User: The target is a bacterial HicA family toxin from a type II toxin-antitoxin system.

Target sequence: MAKLPRLKAQEAEKLLLKAGFKMVRSKGSHRIYRKGERRIIVPFHTSKTLHPKIVKQILKSIND

Starting nanobody, numbered sequentially along the chain: EVQLVESGGGVVQPGGSLRLSCAASGFILSDDLNYWYRQAAGIERELIASINDEGDTDYVKSVKGRFTISRDNSENTMYLQMNSLRAEDTGLYYCATLRPDPRTGKILLHWGQGTLVTVSS

Modelled complex:
Amino acid sequence: MAKLPRLKAQEAEKLLLKAGFKMVRSKGSHRIYRKGERRIIVPFHTSKTLHPKIVKQILKSIND
Amino acid sequence: EVQLVESGGGVVQPGGSLRLSCAASGFILSDDLNYWYRQAAGIERELIASINDEGDTDYVKSVKGRFTISRDNSENTMYLQMNSLRAEDTGLYYCATLRPDPRTGKILLHWGQGTLVTVSS
Repeated sequence: MAKLPRLKAQEAEKLLLKAGFKMVRSKGSHRIYRKGERRIIVPFHTSKTLHPKIVKQILKSIND
Repeated sequence: EVQLVESGGGVVQPGGSLRLSCAASGFILSDDLNYWYRQAAGIERELIASINDEGDTDYVKSVKGRFTISRDNSENTMYLQMNSLRAEDTGLYYCATLRPDPRTGKILLHWGQGTLVTVSS
């Protein structure tokens, strides 16, 4: 079974934009992306990889 | 057809070095997120290093300072330079790319076949 990949916030943003999400709001260090009714919040800490739970949510939302 | 082919594995003494290669065909490596994983016997595959489209790299703690991921865009090939090898580095090494699956369109990891690294005296 494949292991979950690592993503930094900027990498996740590129995937979301390629999948048709739009950044609709920024609040503090968090950016909010939407595609129709789907909504994803990404914390932007430029030097850190995202928590695995967030990576899983992003990929699930892109792949739905 | 999308392919990743690892090479460069072999048998080496503790403290030794190896350089692994991952040649890609059917797509451009630098368009995607690329990874090295490894798998020891009886253990799940583990991520060890990543390189993104801009060339930014990241490493897990167990290999940081000993392993270096790199990419040669003109050769469409990614590398893993492994120094100061230890017995616990023994395993099957895989390259992987996060990109759309051509059948489903879903963004998934695509894997090479693996290359075996054995560190023993």

Expert: All structures and binding effects here are a prediction model's estimates, presumably reasonable but not measured.

User: What does L108N do in the binder's CDR3?

Expert: Predicted affinity is essentially unchanged, so the starting design remains the reference, the best design so far. Leucine and asparagine both only graze target Asn63, which may be why trading a hydrophobic side chain for a polar one matters little.

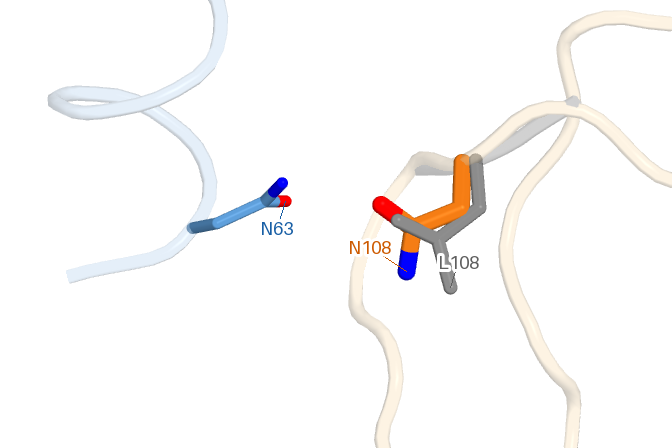
L108N beside target Asn63, with the old side chain in gray, the new one in orange and the target in blue. These views use one predicted model apiece and draw its polar contacts as dashes; the text follows the consensus of the predictions, so the two can differ.

User: And L98V, in the same loop?

Expert: Predicted affinity decreases, and the swap is dropped. Valine keeps leucine's contact with target Pro5 and adds target Leu15, but binder Tyr37 loses its packing and hydrogen bond with target Lys3. The shorter, branched side chain may shift how the binder sits.

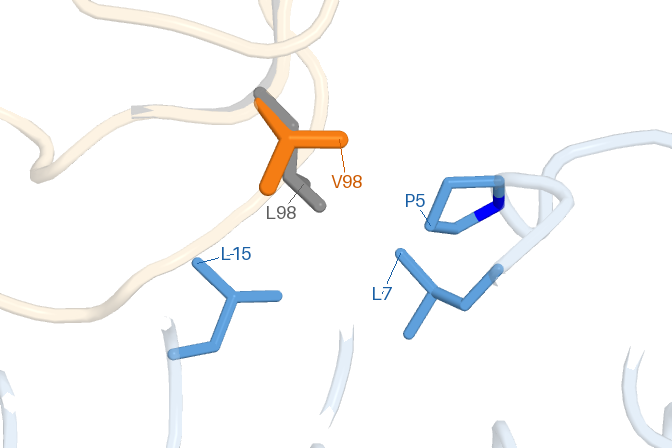
L98V with target Pro5, Leu7 and Leu15.

User: What about I107L, also in CDR3?

Expert: Predicted affinity increases, making this variant the reference. Both residues rest against target Ile62 and hydrogen-bond through their backbone to target Asn63, but leucine also reaches target Leu15. Branching farther from the backbone may suit this hydrophobic helical surface. The gain comes although binder Tyr59 loses its backbone hydrogen bond to target Arg6.

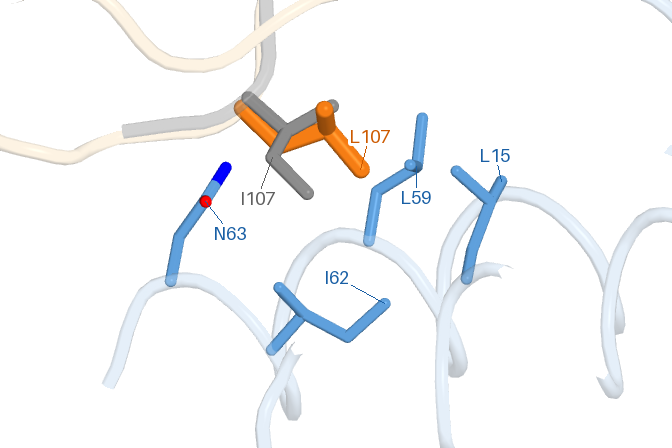
I107L with target Leu15, Leu59, Ile62 and Asn63.

User: How do E54N and P100I fare together?

Expert: They leave predicted affinity about level, and the reference stands. In CDR3, Pro100 has no steady partner, whereas isoleucine meets target Leu15, Lys18, Ala19 and Ile62. In CDR2, neutral Asn54 gives up glutamate's salt bridge to target Lys14. Elsewhere, binder Asp32 gains a salt bridge to target Lys18, while binder Lys106 and Leu109 lose packing. The gains and losses may cancel.

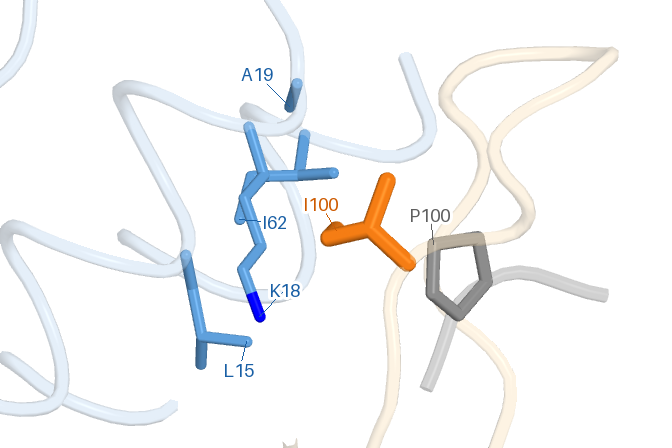
P100I with target Leu15, Lys18, Ala19 and Ile62, the old binder laid onto the new pose.

User: What happens with L33P in CDR1?

Expert: This swap decreases predicted affinity, so Leu33 stays. The leucine lies against target Glu11 and Leu15, while proline only brushes target Leu7. Binder Asp58 also loses contact with target Lys8. In this setting, the compact ring seems unable to replace leucine's packing.

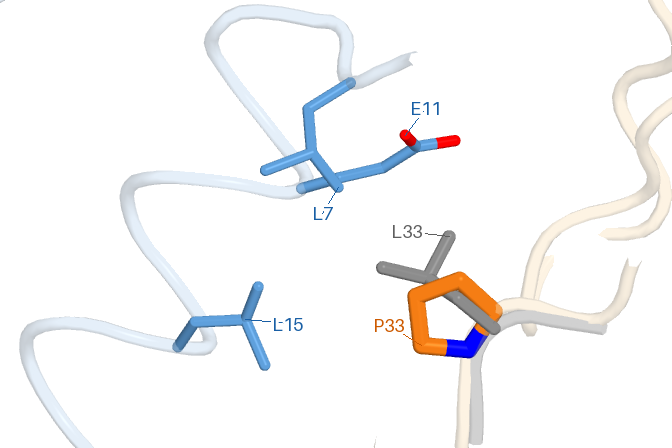
L33P with target Leu7, Glu11 and Leu15.

User: What about Y35D with Y59V?

Expert: Predicted affinity decreases sharply, and neither is kept. In the reference, binder Tyr35 leans on target Pro5 and hydrogen-bonds to the backbone of target Arg6, a residue that binder Tyr59 only skims. The variant cannot be placed reliably on the target, so its contacts are unknown. Replacing the ring beside Pro5 with a short, charged group is a plausible cause, though the swaps are not separated.

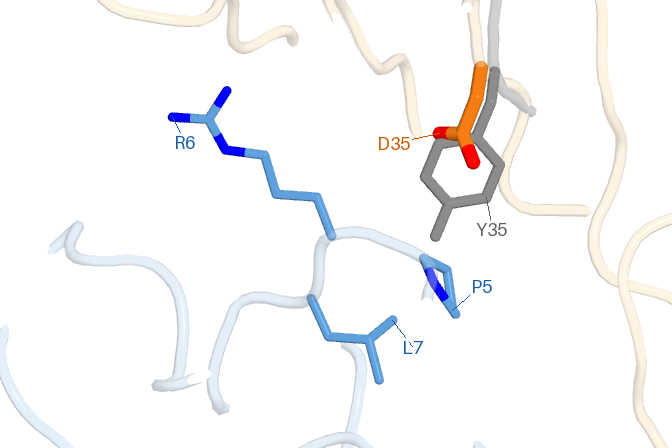
Y35D with target Pro5, Arg6 and Leu7.

User: And Y35W with Y59D?

Expert: Again there is a large decrease in predicted affinity, and both tyrosines stay. Binder Trp35 preserves the contacts with target Pro5 and the Arg6 backbone, binder Asp59 has no steady partner, and binder Leu107 loses target Leu15. These modest changes do not explain so large a drop, and either swap could be responsible.

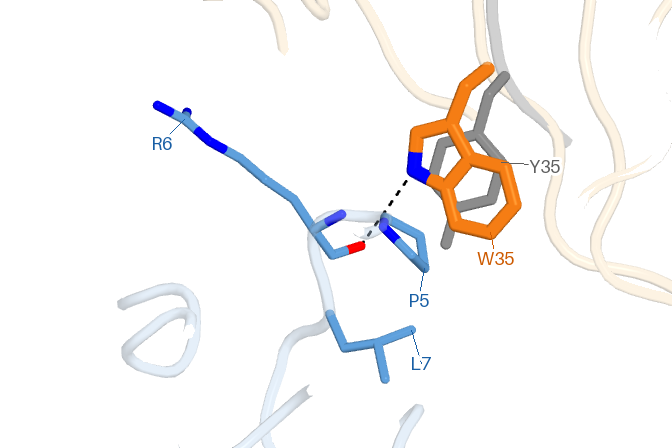
Y35W with target Pro5, Arg6 and Leu7.

User: What does D53T do alongside L107I?

Expert: Predicted affinity decreases, leaving the reference as it is. In CDR2, Asp53's salt bridge to target Lys14 becomes a hydrogen bond from threonine. Binder Ile107 keeps leucine's partners, but binder Leu33 loses target Leu15. Since L107I undoes an earlier gain, the threonine cannot be blamed from this pair.

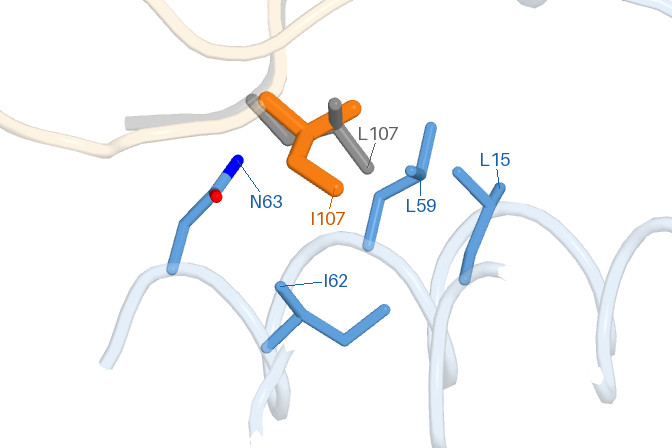
L107I with target Leu15, Leu59, Ile62 and Asn63.

User: And E54D with L107I?

Expert: This pair also decreases predicted affinity and is set aside. The shorter binder Asp54 still forms a salt bridge with target Lys14, while binder Ile107 no longer reaches target Leu15. The return to isoleucine could account for the loss.

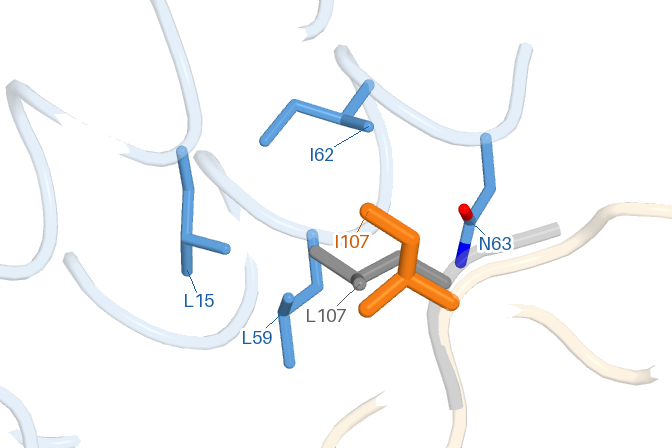
L107I beside target Leu15, Leu59, Ile62 and Asn63.

User: How about D58I with L107I?

Expert: Predicted affinity decreases here too, so the reference holds. In CDR2, Ile58 still touches target Lys8 but cannot form aspartate's salt bridge with target Arg6, a possible cost that is not isolated. Binder Ile107 retains target Leu15 this time, suggesting that leucine's advantage lies in finer fit than simply reaching that residue.

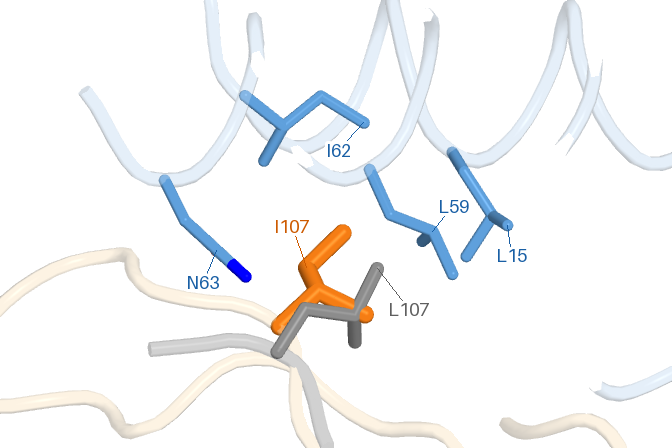
L107I near target Leu15, Leu59, Ile62 and Asn63.

User: What comes of N52H with P100I?

Expert: Predicted affinity increases, and both swaps enter the reference. In CDR2, His52 keeps asparagine's packing and hydrogen bond with target Glu11, and its larger ring also meets target Lys8. Binder Ile100 lies against target Lys18 and Ile62, where proline has no lasting contact. Either addition may help.

There are apparent costs as well. Binder Glu54 loses its salt bridge to target Lys14, and binder Asp53, while gaining packing and a backbone hydrogen bond with target Glu11, brings its negative charge close to that glutamate.

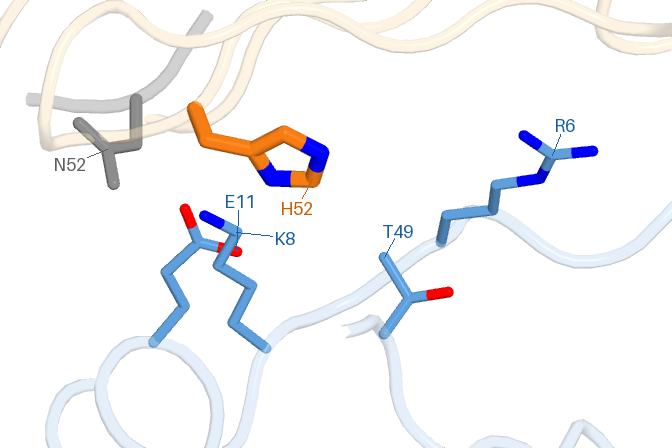
N52H with target Arg6, Lys8, Glu11 and Thr49.

User: What do L33P and D53T do on this reference?

Expert: Together they increase predicted affinity, and both are carried forward. Binder Pro33 touches target Glu11, as leucine does. Binder Thr53 gives up the salt bridge to target Lys14 but keeps the packing and backbone hydrogen bond with Glu11, probably relieving charge repulsion. The backbone of binder Asp31 now bonds to Lys14, and binder Tyr35 and His52 settle against target Arg6.

Both swaps appear in earlier losing variants, so context seems to matter. Here, for instance, binder Leu33 has already lost target Leu15, leaving proline less to replace.

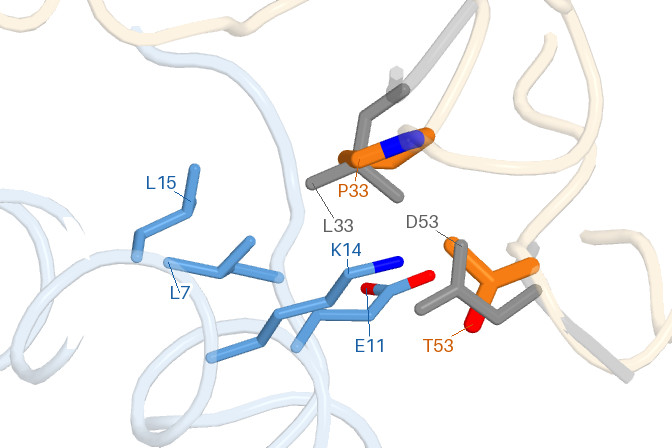
D53T and L33P with target Leu7, Glu11, Lys14 and Leu15.

User: What about G105L in CDR3?

Expert: Predicted affinity hardly moves, and glycine stays. Gly105 only skims target Ile62. Leucine also brushes target Lys18, Ala19 and Lys35, and binder Ile100 gains target Leu15. The leucine's contacts are probably too glancing to add much.

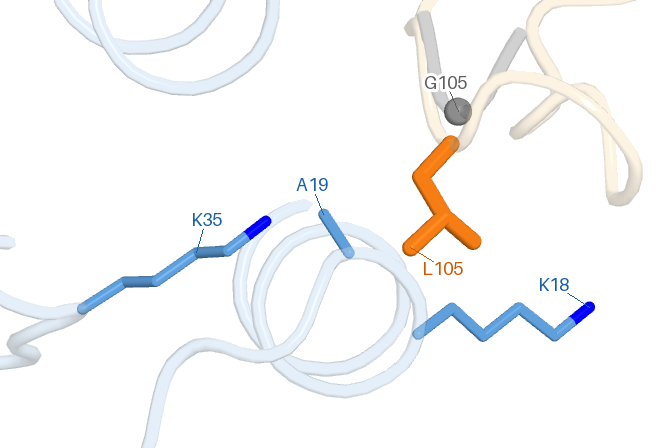
G105L with target Lys18, Ala19 and Lys35.

User: How does D31N with H52N fare?

Expert: Predicted affinity decreases steeply, and the variant is discarded. Binder Asn52 still touches target Glu11 but lacks histidine's hydrogen bond to it and its contacts with target Arg6 and Lys8. In CDR1, residue 31's backbone hydrogen bond moves from target Lys14 to Lys18. The framework also loses contacts with target Ala2 and Lys3. Removing the histidine ring may unsettle the wider interface, though D31N could contribute.

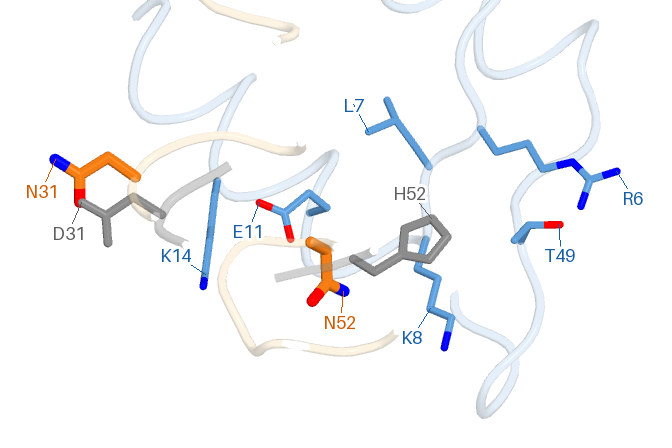
H52N and D31N with target Arg6, Leu7, Lys8, Glu11, Lys14 and Thr49.

User: And I100R with L107I?

Expert: The result is a decrease in predicted affinity, so neither is adopted. Binder Arg100 finds no steady partner where isoleucine meets target Lys18 and Ile62, and a positive charge plausibly fits poorly beside that lysine. Binder Ile107 keeps leucine's partners, but binder Leu98 loses target Leu15. With L107I present, arginine's share of the loss is uncertain.

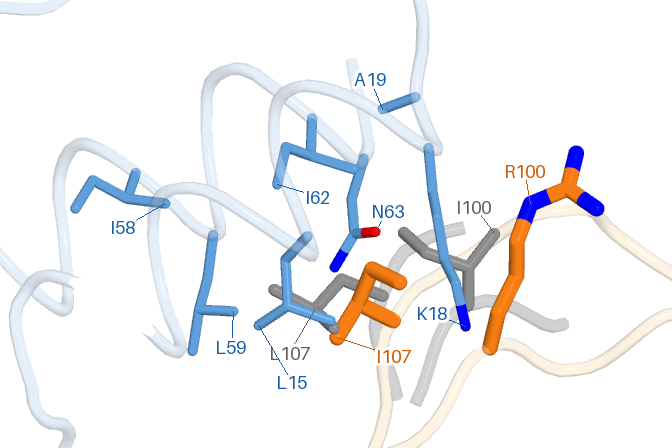
L107I and I100R with target Leu15, Lys18, Ala19, Ile58, Leu59, Ile62 and Asn63.

User: What does P33L do alone?

Expert: It decreases predicted affinity, and Pro33 is retained. Leucine keeps target Glu11 and adds target Leu7, but binder Asp31, His52 and Thr53 lose contacts with target Lys14, Arg6 and Glu11, respectively. This isolates a benefit of proline in the current setting, perhaps because it lets its altered neighbours sit closer to the target.

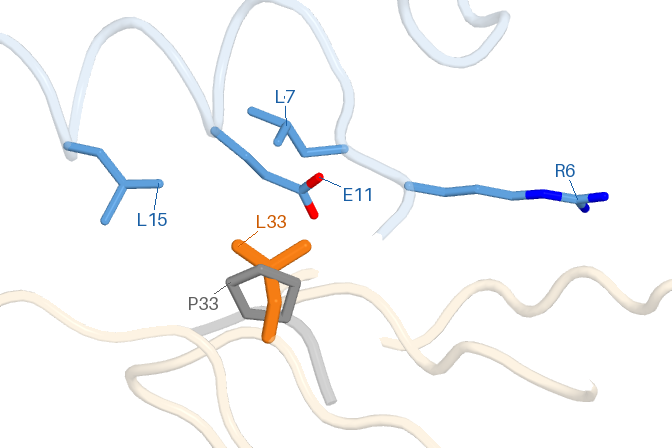
P33L with target Arg6, Leu7, Glu11 and Leu15.

User: What about D31Q with H52Q?

Expert: Predicted affinity decreases, and the reference is unchanged. Of histidine's contacts, binder Gln52 retains only the packing against target Glu11, while the backbone of binder Gln31 bonds to target Lys18 in place of Lys14. New polar contacts from binder Asp32 and Thr53 apparently do not compensate. Neither amide reproduces the ring's reach, although both come with a swap at position 31.

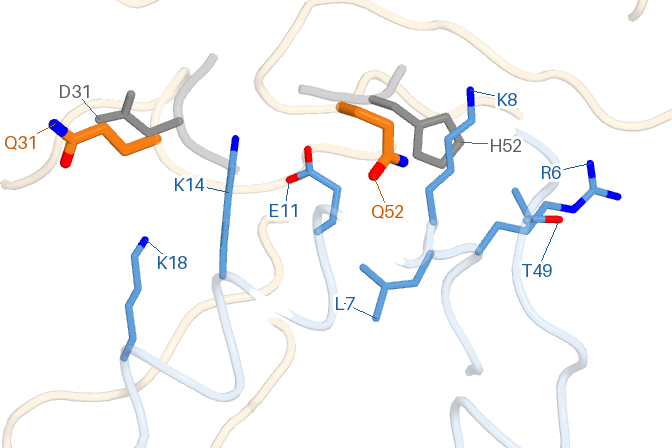
H52Q and D31Q with target Arg6, Leu7, Lys8, Glu11, Lys14, Lys18 and Thr49.

User: Which design is best overall?

Expert: The one carrying L33P, N52H, D53T, P100I and I107L. Its predicted affinity is far higher than the starting design's, and its interface is modelled with confidence.

Final sequence: EVQLVESGGGVVQPGGSLRLSCAASGFILSDDPNYWYRQAAGIERELIASIHTEGDTDYVKSVKGRFTISRDNSENTMYLQMNSLRAEDTGLYYCATLRIDPRTGKLLLHWGQGTLVTVSS

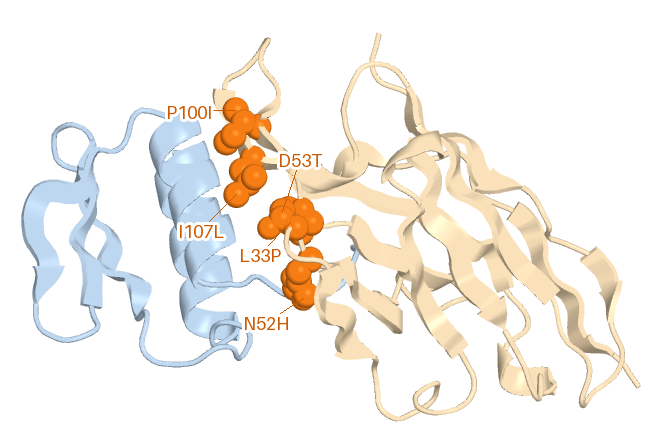
The whole final complex, with the target in pale blue, the binder in pale orange and the side chains that differ from the start as orange spheres.

User: What does this target want from a binder?

Expert: The predictions favor aliphatic CDR3 side chains against the target's helices: Leu107 on target Leu15, Leu59 and Ile62, and Leu98 spanning target Pro5, Leu7 and Leu15. Binder Ile100 extends this patch to target Lys18, though its benefit is not isolated.

Along the target's N-terminal loop, they favor keeping binder Tyr35 against Pro5 and Arg6, together with binder Tyr59. Framework Tyr37 and Arg45 hold target Ala2 and Lys3, while acidic binder Asp56 and Asp58 pair with target Lys8 and Arg6.

Around target Glu11, the favored binder combination is a hydrogen-bonding ring in His52, a small neutral Thr53 and a compact Pro33, with proline helping only once its surroundings have changed.

The predictions argue against valine at binder position 98 and isoleucine at 107. From paired swaps, they also caution against replacing Tyr35 and Tyr59, losing His52 and Asp31, removing Asp58's charge or placing arginine at 100. The swaps tried at peripheral positions 105 and 108 offer no predicted gain.